Interviewer: How does this 72-residue minibinder sit on its target, an SCP2 domain-containing protein?

Starting design: SPEEDDRIAVTFMKLFLSIVLTAIKAASAVASGASDKDVRRAVRNYGRALNRLVSMPGYERGLELFEREFRQ

Target: MTEEKKKRPRGFASMIYKTVLPLNDNDKFKEKYKDTKSKILMNAVDGKYAALVIIDNGTIDVEGIVNTEKNDLKQDVLGWEAKLETTTELFLKLASGKLGTGASLVKILTRKLKIKGMNKILELFALLEPDSTESA

The predicted pose of the binder on its target:
């Protein structure tokens, strides 16, 4: 076996990677996902890198995928079971609180935030909270 | 320091993901015809998540790091 140095994800994928990497030492994660092979795509369509989260029998990793090459973010190519996808603009407006409140907020989100496999996303992110006991 | 930036970035990202998930739950509640009470609760949860993010120590540095990762 050739020893392959881990490719470090860049950009947005790097932030996701740093955030999920500690789950490899999290007993709740390892028990819950010990028999799971799953992929979750997180993407800003106009950003440079998509983050493909890879869960493999109690381990988690992130692969950065170049987005703007019109490449292979499709489900049948990458094998993801869940997707969270929008634009950098919407991500930044969420992060800065600039979406406002009220009825227009919901309309913007339902039109501009593409979600597939929401429960798989919710289950994973519940484990990112310190001392979380949220049921799956 | 690079260690502090990493800590800020991870904390920021966790709180940001909480905003995204509460926003999704609010939109889903409206789309599914949930009661007015359930919709108000979902919107309140979103507001609480947003407040936690913007009030975190190092928020402005976290936002800067977050924006930087989308530039290229």
């Amino acid at each position: 076996m050739t020893e392959e140095k881990k490719k470090r994800p860049r950009g947005f994928a790097s932030m996701i990677y740093k955030t999920v990497l500690p789950l490899n030492d999290n007993d709740k994660f390892k028990e819950k996902y010990k028999d799971t092979k799953s992929k979750i795509l997180m993407n800003a369509v106009d950003g440079k890198y998509a983050a493909l989260v890879i869960i493999d029998n109690g381990t988690i990793d992130v692969e950065g995928i170049v987005n703007t090459e019109k490449n292979d973010l499709k489900q049948d190519v990458l094998g993801w079971e869940a997707k969270l996808e929008t634009t950098t603009e919407l991500f930044l407006k969420l992060a800065s609180g600039k979406l406002g409140t009220g009825a227009s907020l919901v309309k913007i989100l339902t039109r501009k935030l593409k979600i597939k496999g929401m429960n798989k996303i919710l289950e994973l992110f519940a484990l990112l909270e310190p001392d979380s006991t949220e049921s799956a | 320091s690079p260690e502090e930036d990493d800590r800020i970035a991870v904390t920021f990202m966790k709180l940001f993901l909480s905003i995204v998930l509460t926003a999704i739950k609010a939109a889903s509640a409206v789309a599914s015809g949930a009661s007015d009470k359930d919709v108000r609760r979902a919107v309140r949860n979103y507001g609480r998540a947003l407040n936690r993010l913007v009030s975190m120590p190092g928020y402005e540095r976290g936002l800067e790091l977050f924006e930087r990762e989308f530039r290229q």

Designer: It uses three helices. The first lays hydrophobic side chains along target residues including F91, L94 and F125, the second reaches target L105, and the third covers target F12, M15 and L92. All structures and outcomes here are computed predictions, untested by experiment.

Interviewer: Binder F16, in helix 1, rests against target F91, L94 and A95. Does F to W at position 16 gain or lose affinity?

Designer: Neither; predicted affinity is conserved, so F16 stays. Tryptophan trades target L94 for F12 and M42 and hydrogen-bonds to the F91 backbone. The site seems to accept a larger ring without rewarding it.

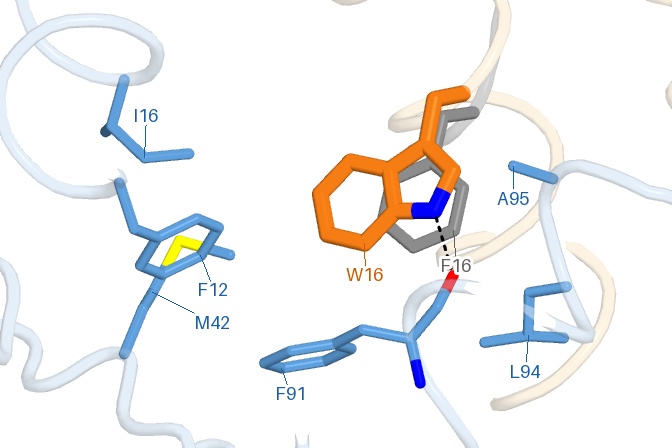
F to W at position 16, with the old side chain gray, the new one orange, and target residues including F12, M42 and F91 blue. Dashes in these pictures mark polar contacts in a single prediction; the text goes by what most predictions agree on, which may be fewer bonds.

Interviewer: Binder F66, in helix 3, touches target M15, F91, L92 and A95. How does F to K at position 66 stack up against the start?

Designer: Far behind on predicted binding. Lysine keeps only target M15 and F91. A flexible, charged chain probably covers this greasy patch poorly.

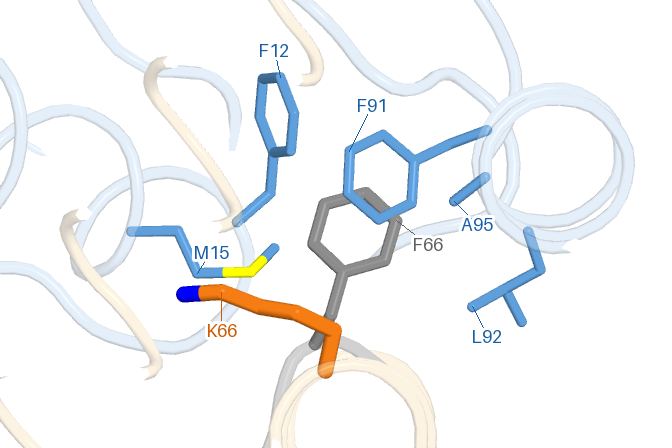
F to K at position 66, beside target M15, F91, L92 and A95.

Interviewer: In the same helix, L63 contacts target A95. With L to P at position 63, do we lose affinity?

Designer: Yes, predicted affinity falls sharply. Proline only grazes target L92, which binder F70 stops touching. Lacking a backbone amide hydrogen, proline probably distorts the helix.

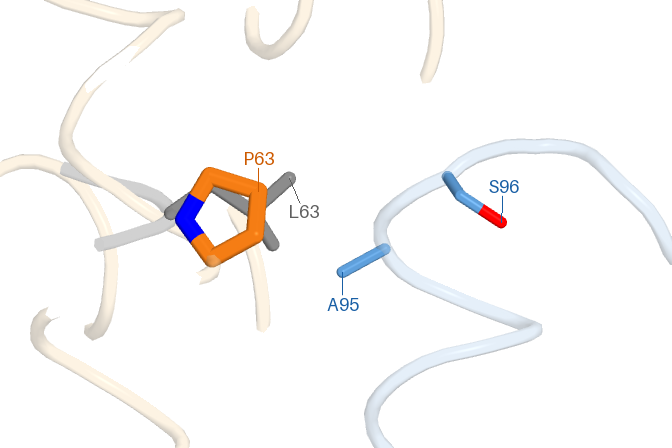
L to P at position 63, near target A95 and S96.

Interviewer: Back at binder F66, over target M15, F91, L92 and A95, does F to V at position 66 gain or lose affinity?

Designer: It loses predicted affinity. Valine merely brushes target M15. It is hydrophobic but short, which suggests that this position also needs reach.

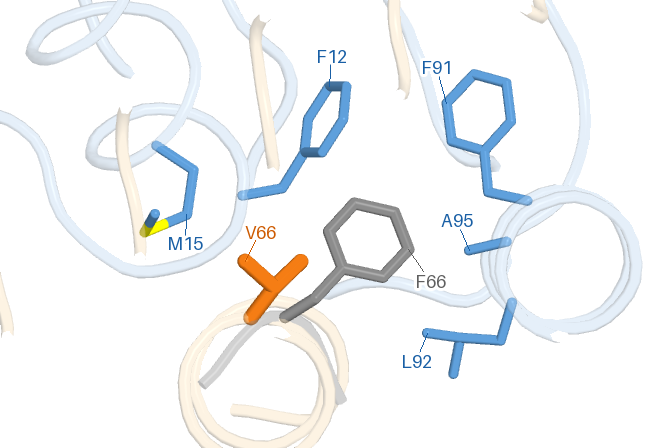
F to V at position 66, with target M15, F91, L92 and A95.

Interviewer: Binder V30, in helix 1, meets target V106. How does V to L at position 30 compare with the start?

Designer: Roughly level in the predictions, so V30 stays. Leuc­ine keeps target V106 and adds G102, but extra contact at this edge appears to count for little.

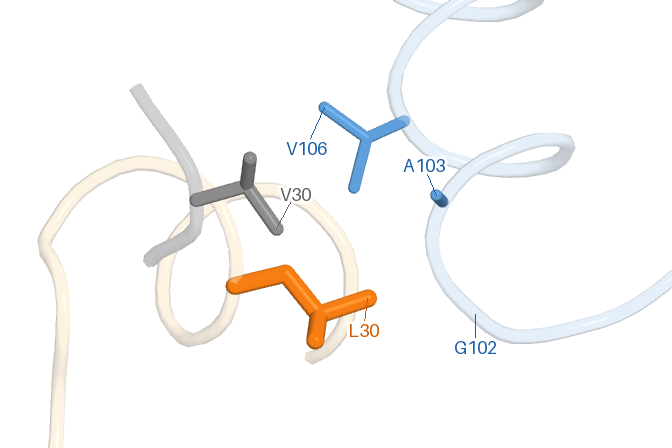
V to L at position 30, near target G102 and V106.

Interviewer: Binder M13 touches target M15, I16 and T19; binder V20, target L84; and binder Y46, target L94 and L105. Do we lose affinity with M to L at position 13, V to I at position 20 and Y to F at position 46?

Designer: Yes, modelled affinity falls. Binder L13 keeps the same partners, I20 adds target F125, and F46 exchanges target L94 for T101 and L109. The packing shifts, but no single change can be blamed.

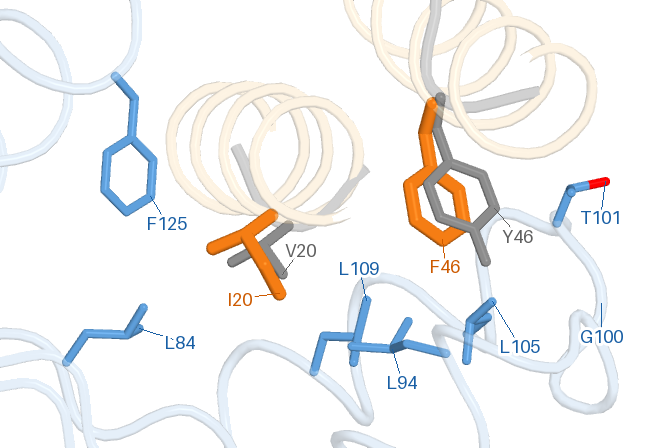
Y to F at position 46 and V to I at position 20, among target L84, L94, L105 and F125.

Interviewer: Binder V43, in helix 2, has no consistent target contact. Does V to F at position 43 gain or lose affinity?

Designer: It gains predicted affinity, and this candidate becomes the best design so far. The ring reaches target G102, L105 and V106, while binder Y46 gains a hydrogen bond to the target G100 backbone. Phenylalanine plausibly spans a gap that valine cannot, at least in this design.

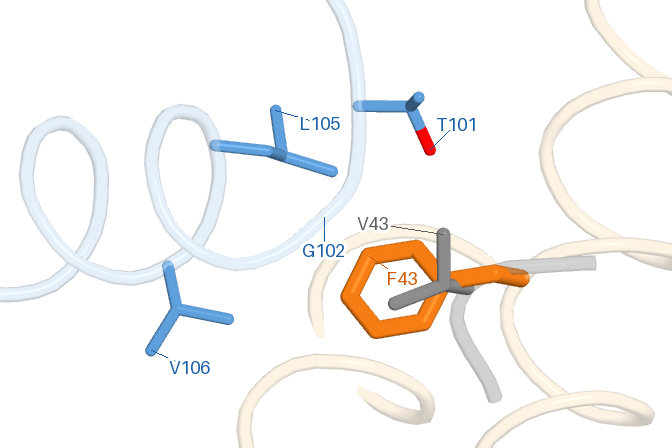
V to F at position 43, beside target G102, L105 and V106.

Interviewer: With F43 carried forward, binder L15 in helix 1 lies against target P130. How does L to V at position 15 stack up?

Designer: Behind the best design so far on predicted binding. Valine still touches target P130, but binder Y59 loses its hydrogen bond to target A95. Valine's weaker preference for helices might subtly alter the fit.

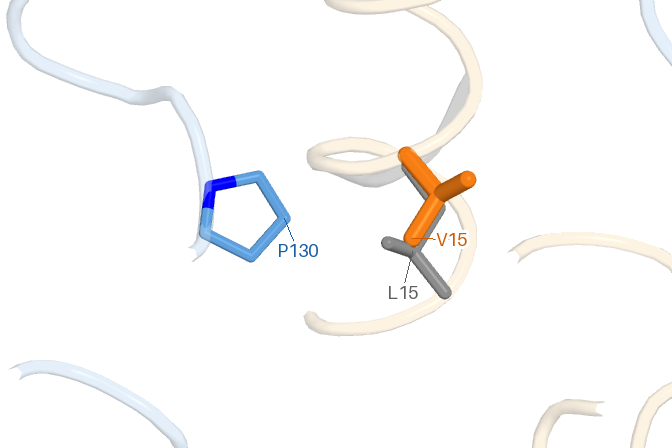
L to V at position 15, next to target P130.

Interviewer: Binder R48 has no regular partner, L65 skims target M15, and F66 covers the patch around target F91. Do R to K at position 48, L to P at position 65 and F to R at position 66 together cost affinity?

Designer: Yes, the predicted loss is large. Binder R66 retains only target M15, and neither K48 nor P65 makes lasting contact. Losing the ring and putting proline in a helix are both plausible causes.

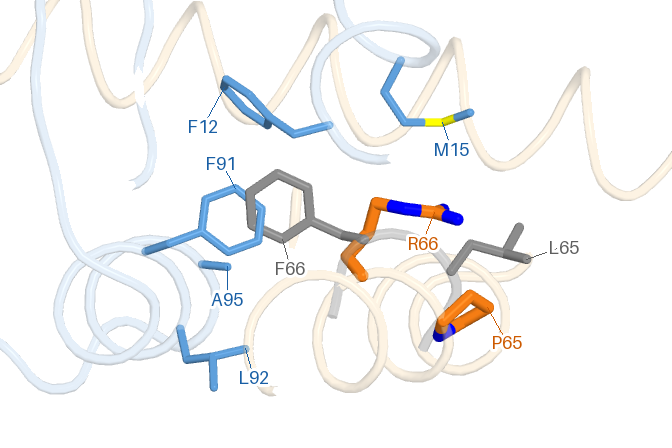
F to R at position 66 and L to P at position 65, near target M15, F91 and L92.

Interviewer: Binder K14, in helix 1, now touches target P130. Does K to T at position 14 gain or lose affinity?

Designer: Neither; computed affinity holds, and K14 stays. Threonine also meets target P130, so the charge seems dispensable.

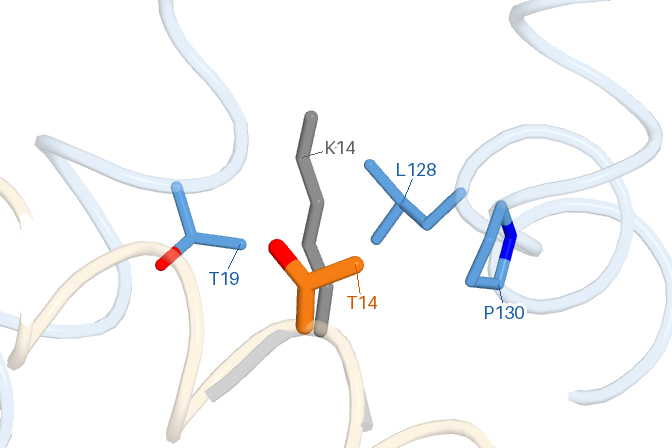
K to T at position 14, with target T19, L128 and P130.

Interviewer: Binder F16 still sits against target F91, L94 and A95. How does F to V at position 16 compare with the best design so far?

Designer: Far behind in the predictions. Valine keeps target F91 and A95 but loses L94. Since tryptophan is tolerated, this site probably needs the bulk of a ring.

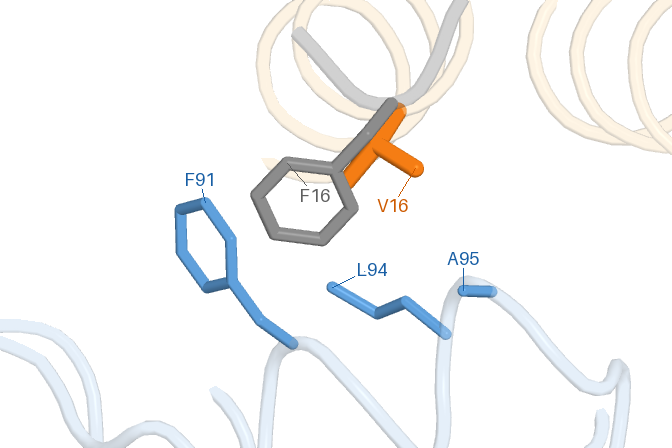
F to V at position 16, beside target F91, L94 and A95.

Interviewer: Binder R44, in helix 2, makes no stable contact. With R to M at position 44, do we lose affinity?

Designer: No, predicted affinity is kept, and R44 stays. Methionine does not engage the target either, which likely explains the tie.

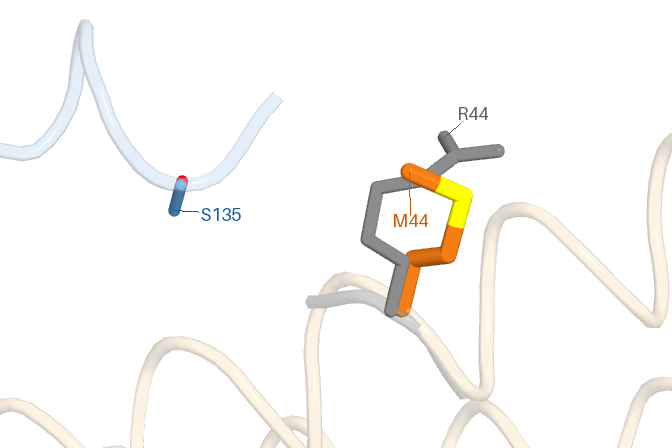
R to M at position 44, with target S135.

Interviewer: Binder V20 now touches target F125; binder F70, target F12, A44, T88 and F91; and binder R71 grazes target K48. What happens to affinity with V to F at position 20, F to I at position 70 and R to L at position 71?

Designer: It is predicted to be conserved, so none is carried forward. Binder F20 adds target L84, F91, L94 and L113, I70 trades target A44 for L92, and L71 reaches target T88 and L92. Gains and losses may cancel; the contacts alone don't explain it.

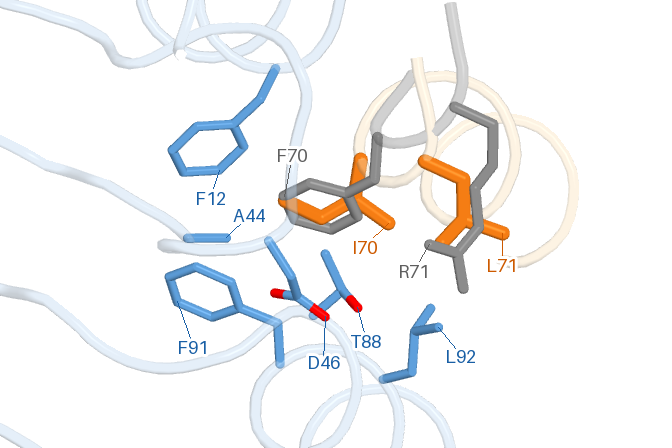
F to I at position 70 and R to L at position 71, near target F12, T88, F91 and L92.

Interviewer: In helix 1, I19 brushes target L94, and L21 contacts target L122, F125 and E129. How does I to V at position 19 with L to A at position 21 stack up?

Designer: Ahead on predicted binding, so both join the best design so far. Binder V19 still brushes target L94, and A21 keeps only target F125. Removing a greasy group beside the target's charged E129 might help, though neither change is isolated.

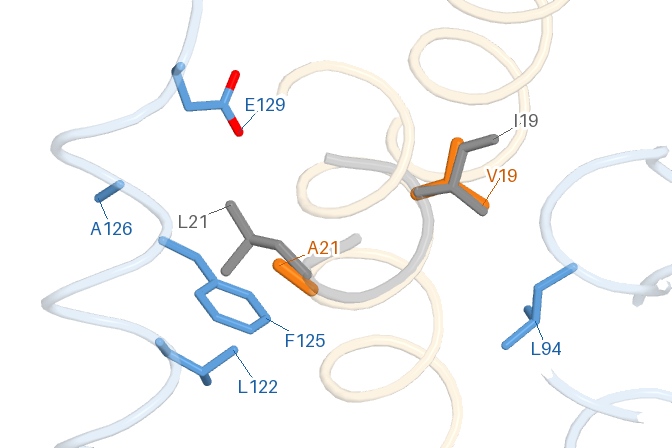
L to A at position 21 and I to V at position 19, with target L94, L122, F125 and E129.

Interviewer: Binder A21 touches target F125, V54 lacks a steady partner, and F70 meets target F12, A44, T88, F91 and L92. Do we lose affinity with A to R at position 21, V to M at position 54 and F to L at position 70?

Designer: No, predicted affinity rises, and all three are carried forward. Binder R21 lies along target L122, F125 and A126 and forms a salt bridge with E129. Binder M54 reaches target S96, while L70 gives up only target A44. Arginine's long stem and charged tip seem suited to that mixed surface, but the credit belongs to the set.

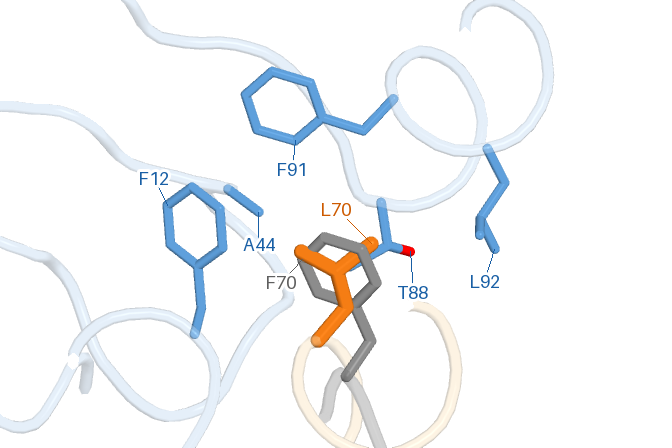
F to L at position 70, among target F12, A44, T88, F91 and L92.

Interviewer: Binder F43 touches target G102 and L105. Binder E69 touches target G11 and M15 and shares a backbone hydrogen bond with target F12. Does F to K at position 43 with E to A at position 69 gain or lose affinity?

Designer: Neither; modelled affinity is conserved, and the pair is not adopted. Lysine only skims target T101 and G102. Alanine loses target M15 but keeps the hydrogen bond, which needs no side chain. Given the earlier gain from binder F43, the contacts don't explain this tie.

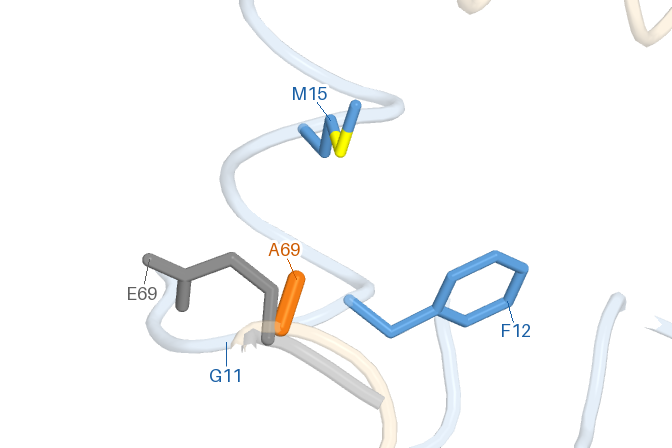
E to A at position 69, beside target G11, F12 and M15.

Interviewer: Binder D6, early in helix 1, forms a salt bridge with target K18. How does D to W at position 6 compare?

Designer: Roughly level on predicted binding, so D6 stays. Tryptophan rests against target K18 without the salt bridge, suggesting that this charge pair is replaceable.

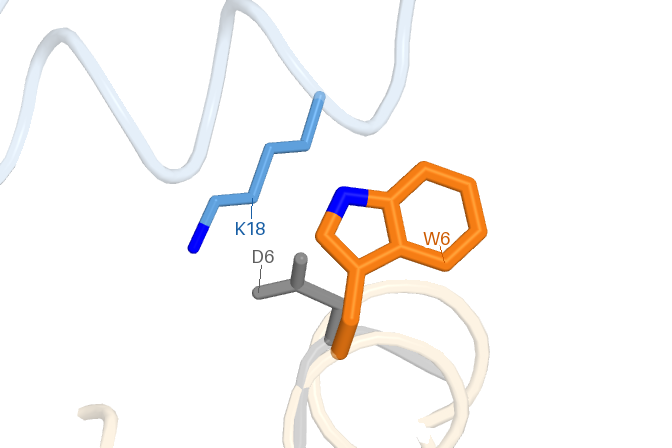
D to W at position 6, next to target K18.

Interviewer: Binder M13 contacts target M15 and T19, L53 touches target A95, and Y59 hydrogen-bonds to that alanine's backbone. Do we lose affinity with M to Q at position 13, L to A at position 53 and Y to D at position 59?

Designer: Yes, predicted affinity drops steeply. Glutamine keeps target M15 and hydrogen-bonds to T19, but binder A53 and D59 no longer engage the target. Uncovering target A95 is a likely cause, though added polarity at binder position 13 could contribute.

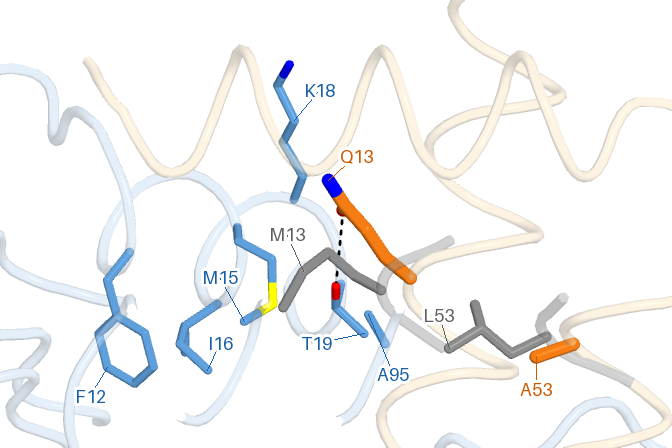
M to Q at position 13 and L to A at position 53, near target M15, T19 and A95.

Interviewer: Which candidate is best overall?

Designer: The one differing from the start by V19, R21, F43, M54 and L70. It ranks far above the start on predicted binding, with a confidently modelled interface.

Its sequence: SPEEDDRIAVTFMKLFLSVVRTAIKAASAVASGASDKDVRRAFRNYGRALNRLMSMPGYERGLELFERELRQ

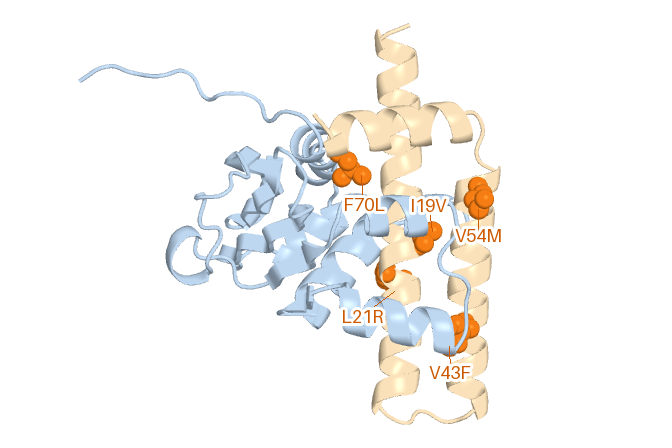
The whole final complex, target pale blue and binder pale orange, with side chains that differ from the start as orange spheres.

Interviewer: What does this target want from a binder?

Designer: The predictions favor broad hydrophobic cover around target M15, F91 and A95, supplied by aromatic rings at binder positions 16 and 66. They also favor keeping binder M13, L53 and Y59, judged as a group, and leucine at 15 and 63.

Phenylalanine at binder position 43 helps as a single change, although a later candidate holds level without it. Arginine at 21 facing target E129, methionine at 54 and leucine at 70 are favored together. Binder positions 6, 14, 30 and 44 tolerate the alternatives tried.

The predictions argue against small side chains at binder positions 16 and 66, positive charge at 66, and proline within helix 3.